Student: The site on this bacteriocin immunity protein from Lactobacillaceae mixes greasy side chains with hydroxyls and both kinds of charge. How can a minibinder cover the nonpolar parts while satisfying the polar ones?

The target: MEVSKMNKRASLWSQMDELIKSEELSAEEKKILSDAKTQLNNNVDDEKVAAQLKSRLSFLSIKGSLSATVVPLFTELSRLYLGYGRRGNISIN

The starting binder: MKKRLIRLIVANKGDANTLEQIKMYLERKDGKGTDPDIQYTVREIEEAIADHFDSVSELEKMLAA

A model of the two together, with the target as the first chain:
């Protein structure tokens, strides 16, 4: 396994751990991130955790409730974890 | 297989669309364009959107082959 791939995914989840501690996040954002951390600790497949996390953060974005501080996490999730088992109803023209 | 390629195209387009919505939201929030943290985040989003459409282009070539 490539060390850079391990480092990028590990770095992503470490960023999440730091965000959970941040006072800049709403209670809703902290719950979403904490739930993802719990799933990882319960050995849920990280691709499945990432897909669910992206879905919940995307919903916050639609509501206008996603903090700018959390957006880099979503951006990196989209780069490292592509659409695990989940499809949005999205059309791009 | 063709079905897997289509699923990947849809997933990339889906993520790119969500990122575009987030970008537009952040740009409205920083309407004056003076917040360096928002500016940096928007640049990262733009790069991720471009990466997703590069992936779509490659996947569509594979479908056409």
């Amino acid at each position: 396994m490539e060390v850079s791939k391990m480092n990028k995914r590990a770095s992503l989840w470490s960023q999440m751990d730091e965000l959970i501690k941040s006072e800049e996040l709403s209670a809703e954002e902290k719950k979403i991130l904490s739930d993802a951390k719990t799933q990882l600790n319960n050995n849920v497949d990280d691709e499945k955790v990432a897909a669910q996390l992206k879905s919940r953060l995307s919903f916050l974005s639609i509501k206008g409730s996603l903090s700018a501080t959390v957006v880099p996490l979503f951006t990196e999730l989209s780069r490292l974890y592509l659409g695990y088992g989940r499809r949005g109803n999205i059309s791009i023209n | 297989m063709k079905k897997r390629l289509i699923r990947l195209i849809v997933a990339n387009k889906g993520d790119a669309n969500t990122l575009e919505q987030i970008k537009m939201y952040l740009e409205r929030k920083d309407g004056k364009g003076t917040d360096p943290d928002i500016q940096y985040t928007v640049r990262e989003i733009e790069e991720a959107i471009a990466d997703h459409f590069d992936s779509v282009s490659e996947l569509e070539k594979m479908l056409a082959a």

Tutor: All structures and binding effects here are computed, not measured. The starting binder, our first incumbent, has no reliable placement on the target. Each candidate modifies the incumbent and replaces it only if predicted to bind better.

Student: Judge isoleucine in place of Val10, valine in place of Asn12 and glutamate in place of Ala16, in the binder's helix 1. Does predicted binding drop?

Tutor: Yes, it drops. Neither design docks convincingly, so contacts cannot explain why.

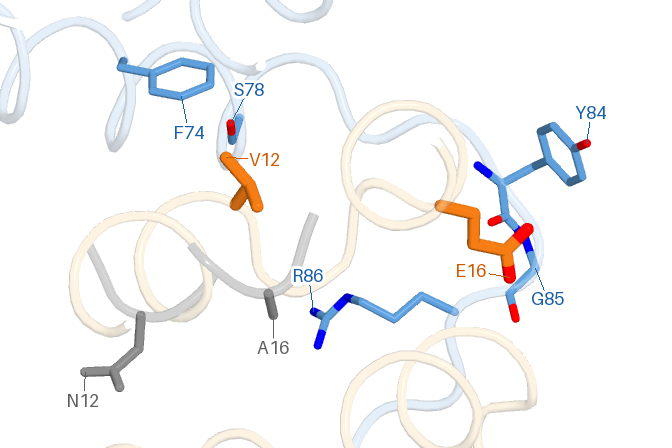
Binder Glu16 and Val12 near target Phe74, Ser78 and Tyr84, with the old binder overlaid on the new pose: old side chains gray, new orange, target residues blue. The close-ups each come from a single predicted structure, whose polar contacts are dashed; only those that persist from model to model count as bonds in the text.

Student: Is serine in place of Gly14, with glutamine in place of Thr41 in helix 2, expected to increase affinity?

Tutor: Yes, an increase is expected, and both carry forward. A credible pose emerges, with Gln41 against target Pro72 and Ser14 making no lasting contact. Serine may steady helix 1, but neither substitution is isolated.

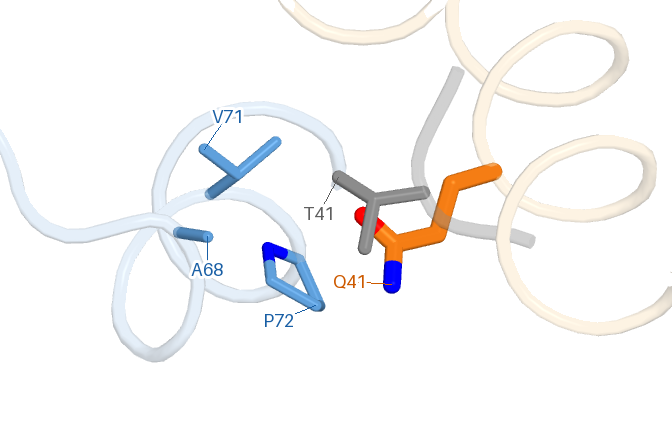
Glutamine in place of Thr41, near target Ala68, Val71 and Pro72.

Student: Lys13 has no steady partner. How would arginine in its place fare?

Tutor: Likely on par, so lysine stays. Arginine finds no partner either, although binder His52 gains contact with target Leu82.

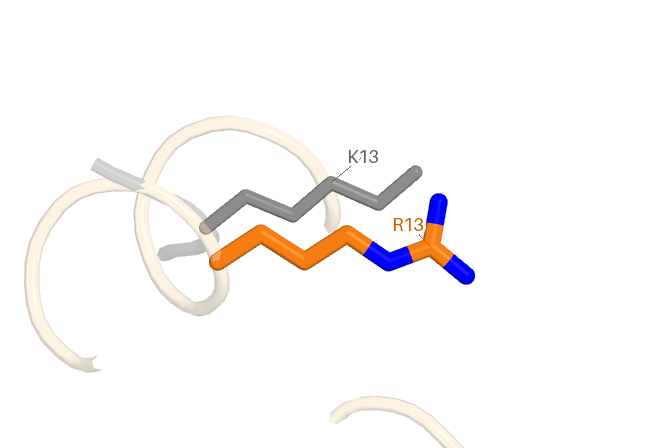
Arginine in place of Lys13, with no target residue nearby.

Student: I only have budget for improvements. Do isoleucine in place of Arg4, isoleucine in place of Gln41 and leucine in place of His52 qualify? The originals touch target Arg87, Pro72 and Ser78, respectively.

Tutor: They don't; predicted binding goes down. The placement becomes uncertain, and no single substitution can be blamed.

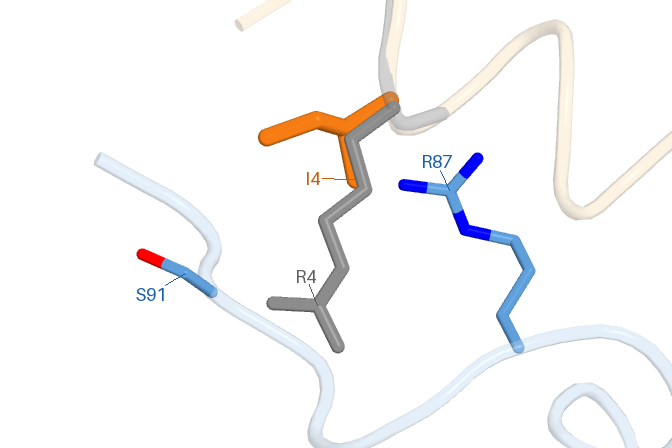
Isoleucine in place of Arg4, old binder overlaid, near target Arg87 and Ser91.

Student: Gln21 grazes target Ser61 and Ile62, while binder Ser55 hydrogen-bonds to target Tyr84. With methionine in place of Gln21 and aspartate in place of Ser55, is binding stronger or weaker?

Tutor: Neither; it is modelled as comparable, so the incumbent stays. Met21 rests against target Ile62, perhaps offsetting the loss of that hydrogen bond and of binder Asp51's salt bridge to target Arg79.

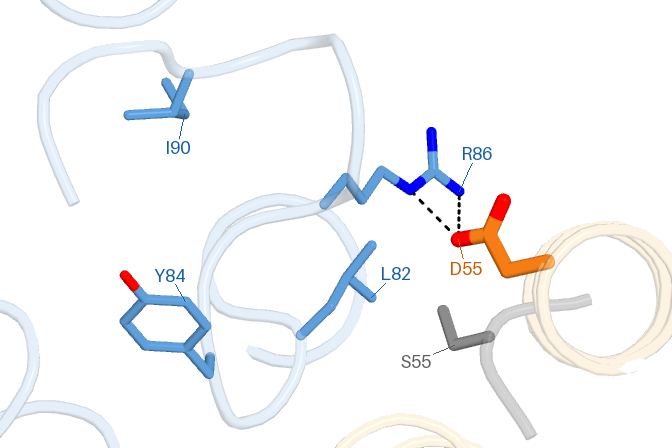
Aspartate in place of Ser55, near target Leu82, Tyr84 and Arg86.

Student: My supervisor asks about leucine in place of Glu58, which lacks a steady contact. Is that a better binder?

Tutor: No, they're predicted to be on par, and glutamate remains. Leucine reaches target Ile90 without evident benefit.

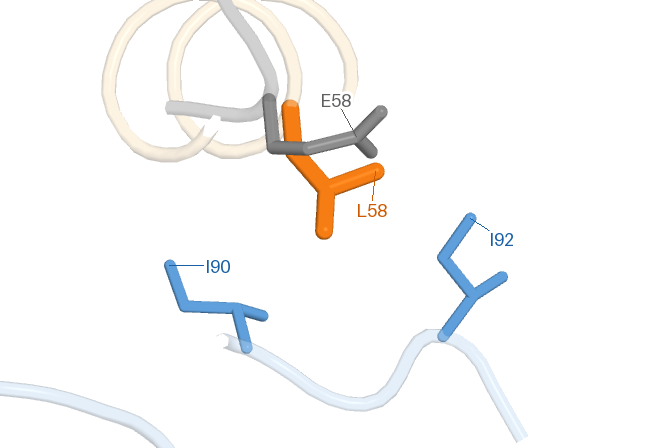
Leucine in place of Glu58, near target Ile90 and Ile92.

Student: Thr18 hydrogen-bonds to target Ser58 and touches Phe74; binder Ile22 lies against target Leu66, Val71 and Phe74. Judge glutamine in place of Thr18 with glutamate in place of Ile22: does binding drop?

Tutor: Yes, predicted binding drops steeply, and no dependable pose survives. Putting a charge against a greasy patch is probably costly, though losing threonine's fit may also matter.

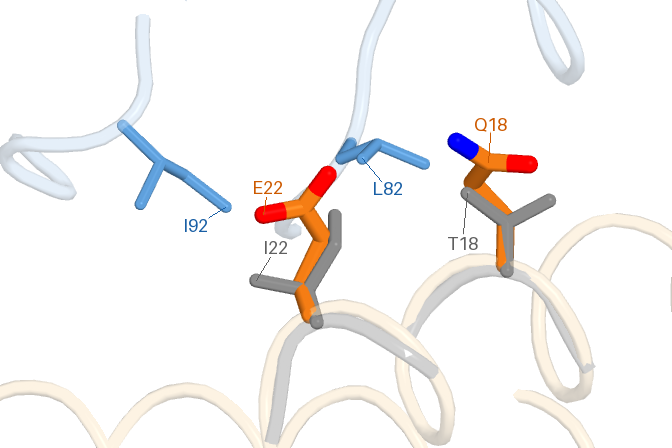
Binder Glu22 and Gln18, old binder overlaid, near target Leu82 and Ile92.

Student: Lys2 has no lasting contact, and Ala48 sits against target Arg79. Should glutamate in place of Lys2 and tyrosine in place of Ala48 increase affinity?

Tutor: No; a decrease is expected. The docking turns unreliable, possibly because tyrosine is too bulky there, though glutamate could contribute.

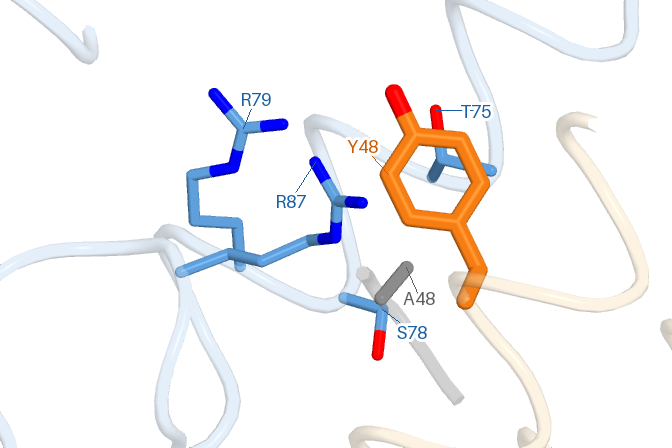
Tyrosine in place of Ala48, near target Thr75, Ser78 and Arg79.

Student: Glu44 forms a salt bridge with target Arg79. Were the binder to carry arginine in its place, how would it fare?

Tutor: Likely far better, making this the incumbent. Arg44 bridges to target Glu76 despite lying near the like-charged Arg79. Binder His52 and Met62 gain contacts with target Leu82 and Ile90, while binder Ile22 leaves target Leu66. Helix 2 has other acids available for Arg79, so engaging Glu76 plausibly matches the charges better.

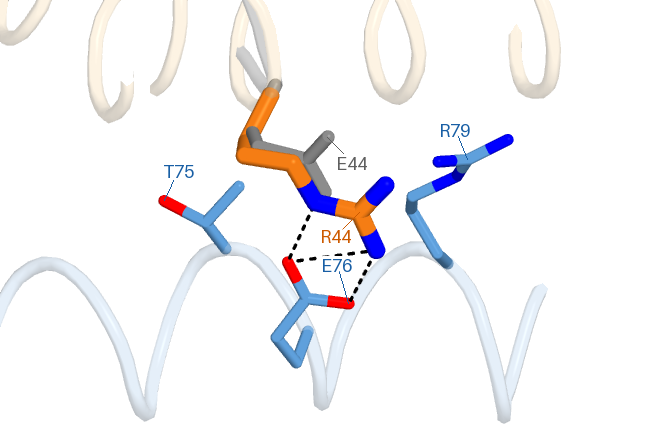
Arginine in place of Glu44, near target Thr75, Glu76 and Arg79.

Student: Arg4 now brushes target Ile92, and Gln41 still meets target Pro72. Does glutamine in place of Arg4, with isoleucine in place of Gln41, merit my budget?

Tutor: It doesn't; computed binding goes down. Gln4 has no steady partner, while Ile41 covers target Ala68, Val71 and Pro72. Other contacts shift, with binder Leu8 and Ile45 leaving target Gly83 and Thr75, so added local packing may cost fit elsewhere.

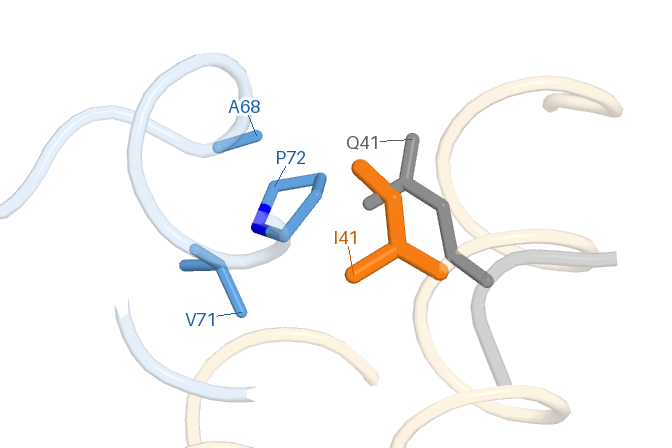
Isoleucine in place of Gln41, near target Ala68, Val71 and Pro72.

Student: Take methionine in place of that same Gln41, and tyrosine in place of His52, which touches target Ser78 and Leu82. Stronger or weaker?

Tutor: Weaker, by prediction. Met41 adds target Val71, and Tyr52 hydrogen-bonds to target Lys54 and the Ser78 backbone. However, binder Leu8 leaves target Gly83, and binder Asn12 loses its bond to the target's Leu82 backbone. The larger ring may disturb those neighbours.

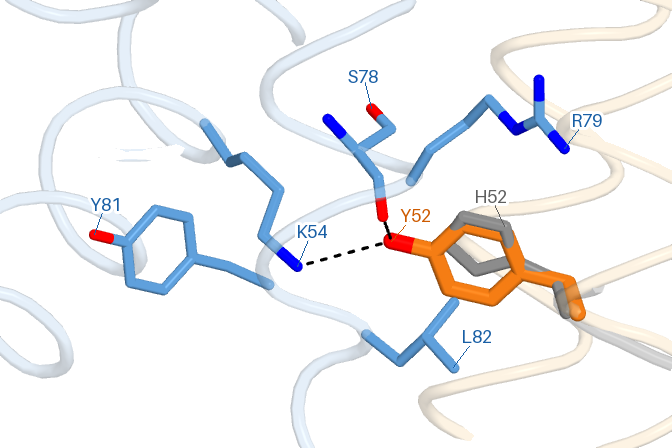
Tyrosine in place of His52, near target Lys54, Ser78 and Leu82.

Student: Is methionine in place of Gln41 better than the incumbent when joined by glutamine in place of Glu27 and tyrosine in place of Glu58? Neither glutamate has a steady partner.

Tutor: Yes, it's predicted to be the better binder, and all three are kept. Met41 spans target Val71 and Pro72, Tyr58 leans on target Tyr84, and Gln27 stays unengaged. Since methionine also appears in the preceding, poorer candidate, its companions seem to matter.

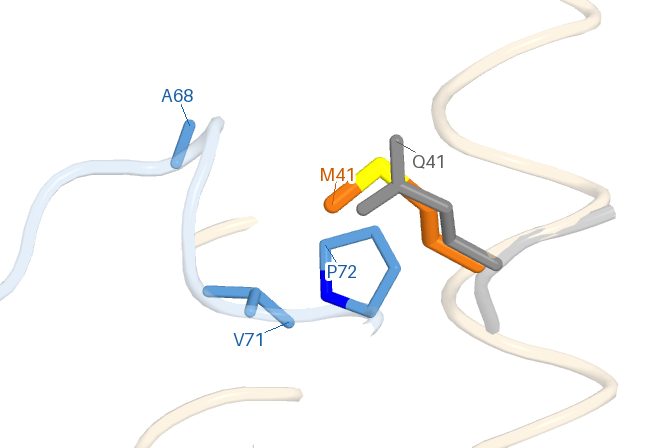
Methionine in place of Gln41, near target Ala68, Val71 and Pro72.

Student: Judge histidine in place of Ile45, which contacts target Thr75. Does binding drop?

Tutor: Yes, a large drop is predicted, with no trustworthy pose left. This substitution comes alone, suggesting that a polar ring fits poorly where the branched hydrocarbon sits.

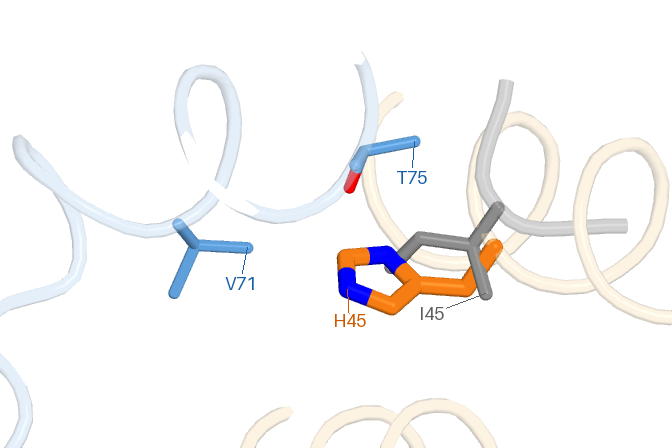
Histidine in place of Ile45, near target Val71 and Thr75.

Student: Asp15 and Glu47 form salt bridges with target Lys54 and Arg79, respectively. Is threonine in place of Asp15, with arginine in place of Glu47, expected to increase affinity?

Tutor: No; a large decrease is expected. Both bridges vanish, Arg47 faces target Arg79's positive charge, and binder Thr18 loses its bond to target Ser58. Lost charge pairing is the likely cause, though the blame cannot be divided.

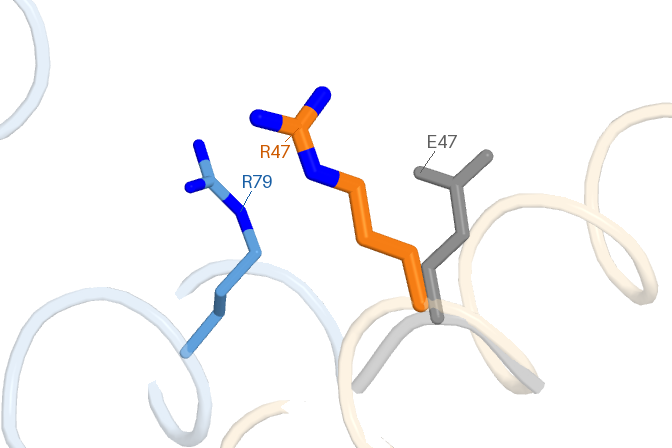
Arginine in place of Glu47, near target Arg79.

Student: Arg44 pairs with target Glu76, and His52 touches target Ser78 and Leu82. How would glutamine in place of Arg44 and leucine in place of His52 fare?

Tutor: Likely far worse. Gln44 only skims target Thr75 and Arg79, Leu52 retains just target Leu82, and binder Ser55 and Leu59 lose interactions with target Tyr84. The missing salt bridge probably contributes.

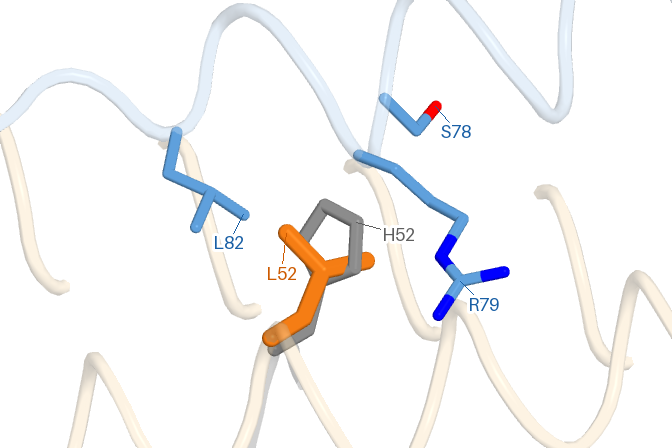
Leucine in place of His52, near target Ser78, Arg79 and Leu82.

Student: Tyr25 has no steady contact. Does arginine in its place, with asparagine in place of that same His52, qualify for my budget?

Tutor: It qualifies; predicted binding goes up, and both are kept. Arg25 hydrogen-bonds to target Ser61's side chain and backbone, and Asn52 to the target's Ser78 backbone. Tyr52 makes that backbone bond too, in a poorer candidate, so asparagine's compactness or Arg25's bonds may make the difference.

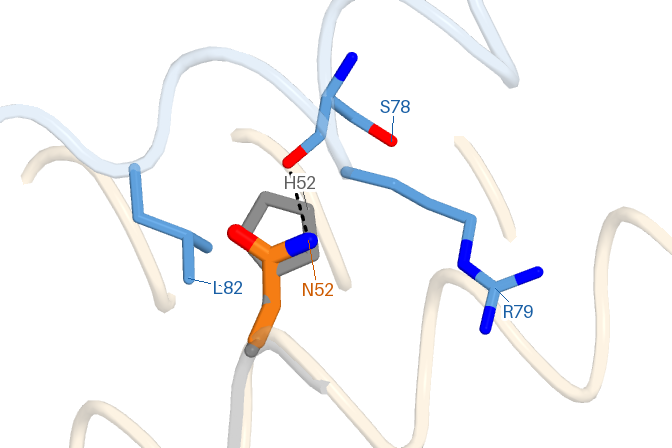
Asparagine in place of His52, near target Ser78, Arg79 and Leu82.

Student: Which design is best overall?

Tutor: This incumbent, predicted to bind far better than the start, with a well-defined interface. It carries Ser14, Arg25, Gln27, Met41, Arg44, Asn52 and Tyr58.

Its sequence: MKKRLIRLIVANKSDANTLEQIKMRLQRKDGKGTDPDIQYMVRRIEEAIADNFDSVSYLEKMLAA

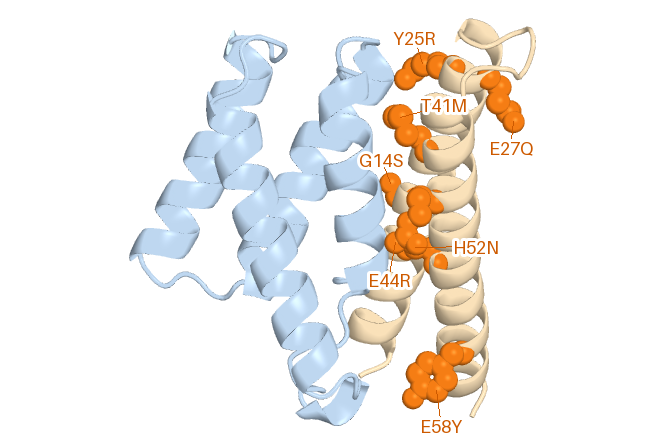
The final complex, target pale blue and binder pale orange, with side chains that differ from the start as orange spheres.

Student: What does this target want from a binder?

Tutor: The predictions favor nonpolar side chains at binder positions 19, 22, 41 and 45, covering target Val71, Pro72, Phe74 and Thr75. Around them they favor matched charges: an acid at 15 for target Lys54, acids at 47 and 51 for target Arg79, and arginine at 44 for target Glu76, the clearest single gain.

They also favor hydrogen bonding, with binder Asn12, Thr18, Arg25, Asn52 and Ser55 meeting target Leu82, Ser58, Ser61, Ser78 and Tyr84, respectively. They argue against histidine at 45 and, less certainly because the substitutions come in groups, against charge at 22, bulk at 48, leucine or tyrosine at 52, and giving up the acids at 15 and 47.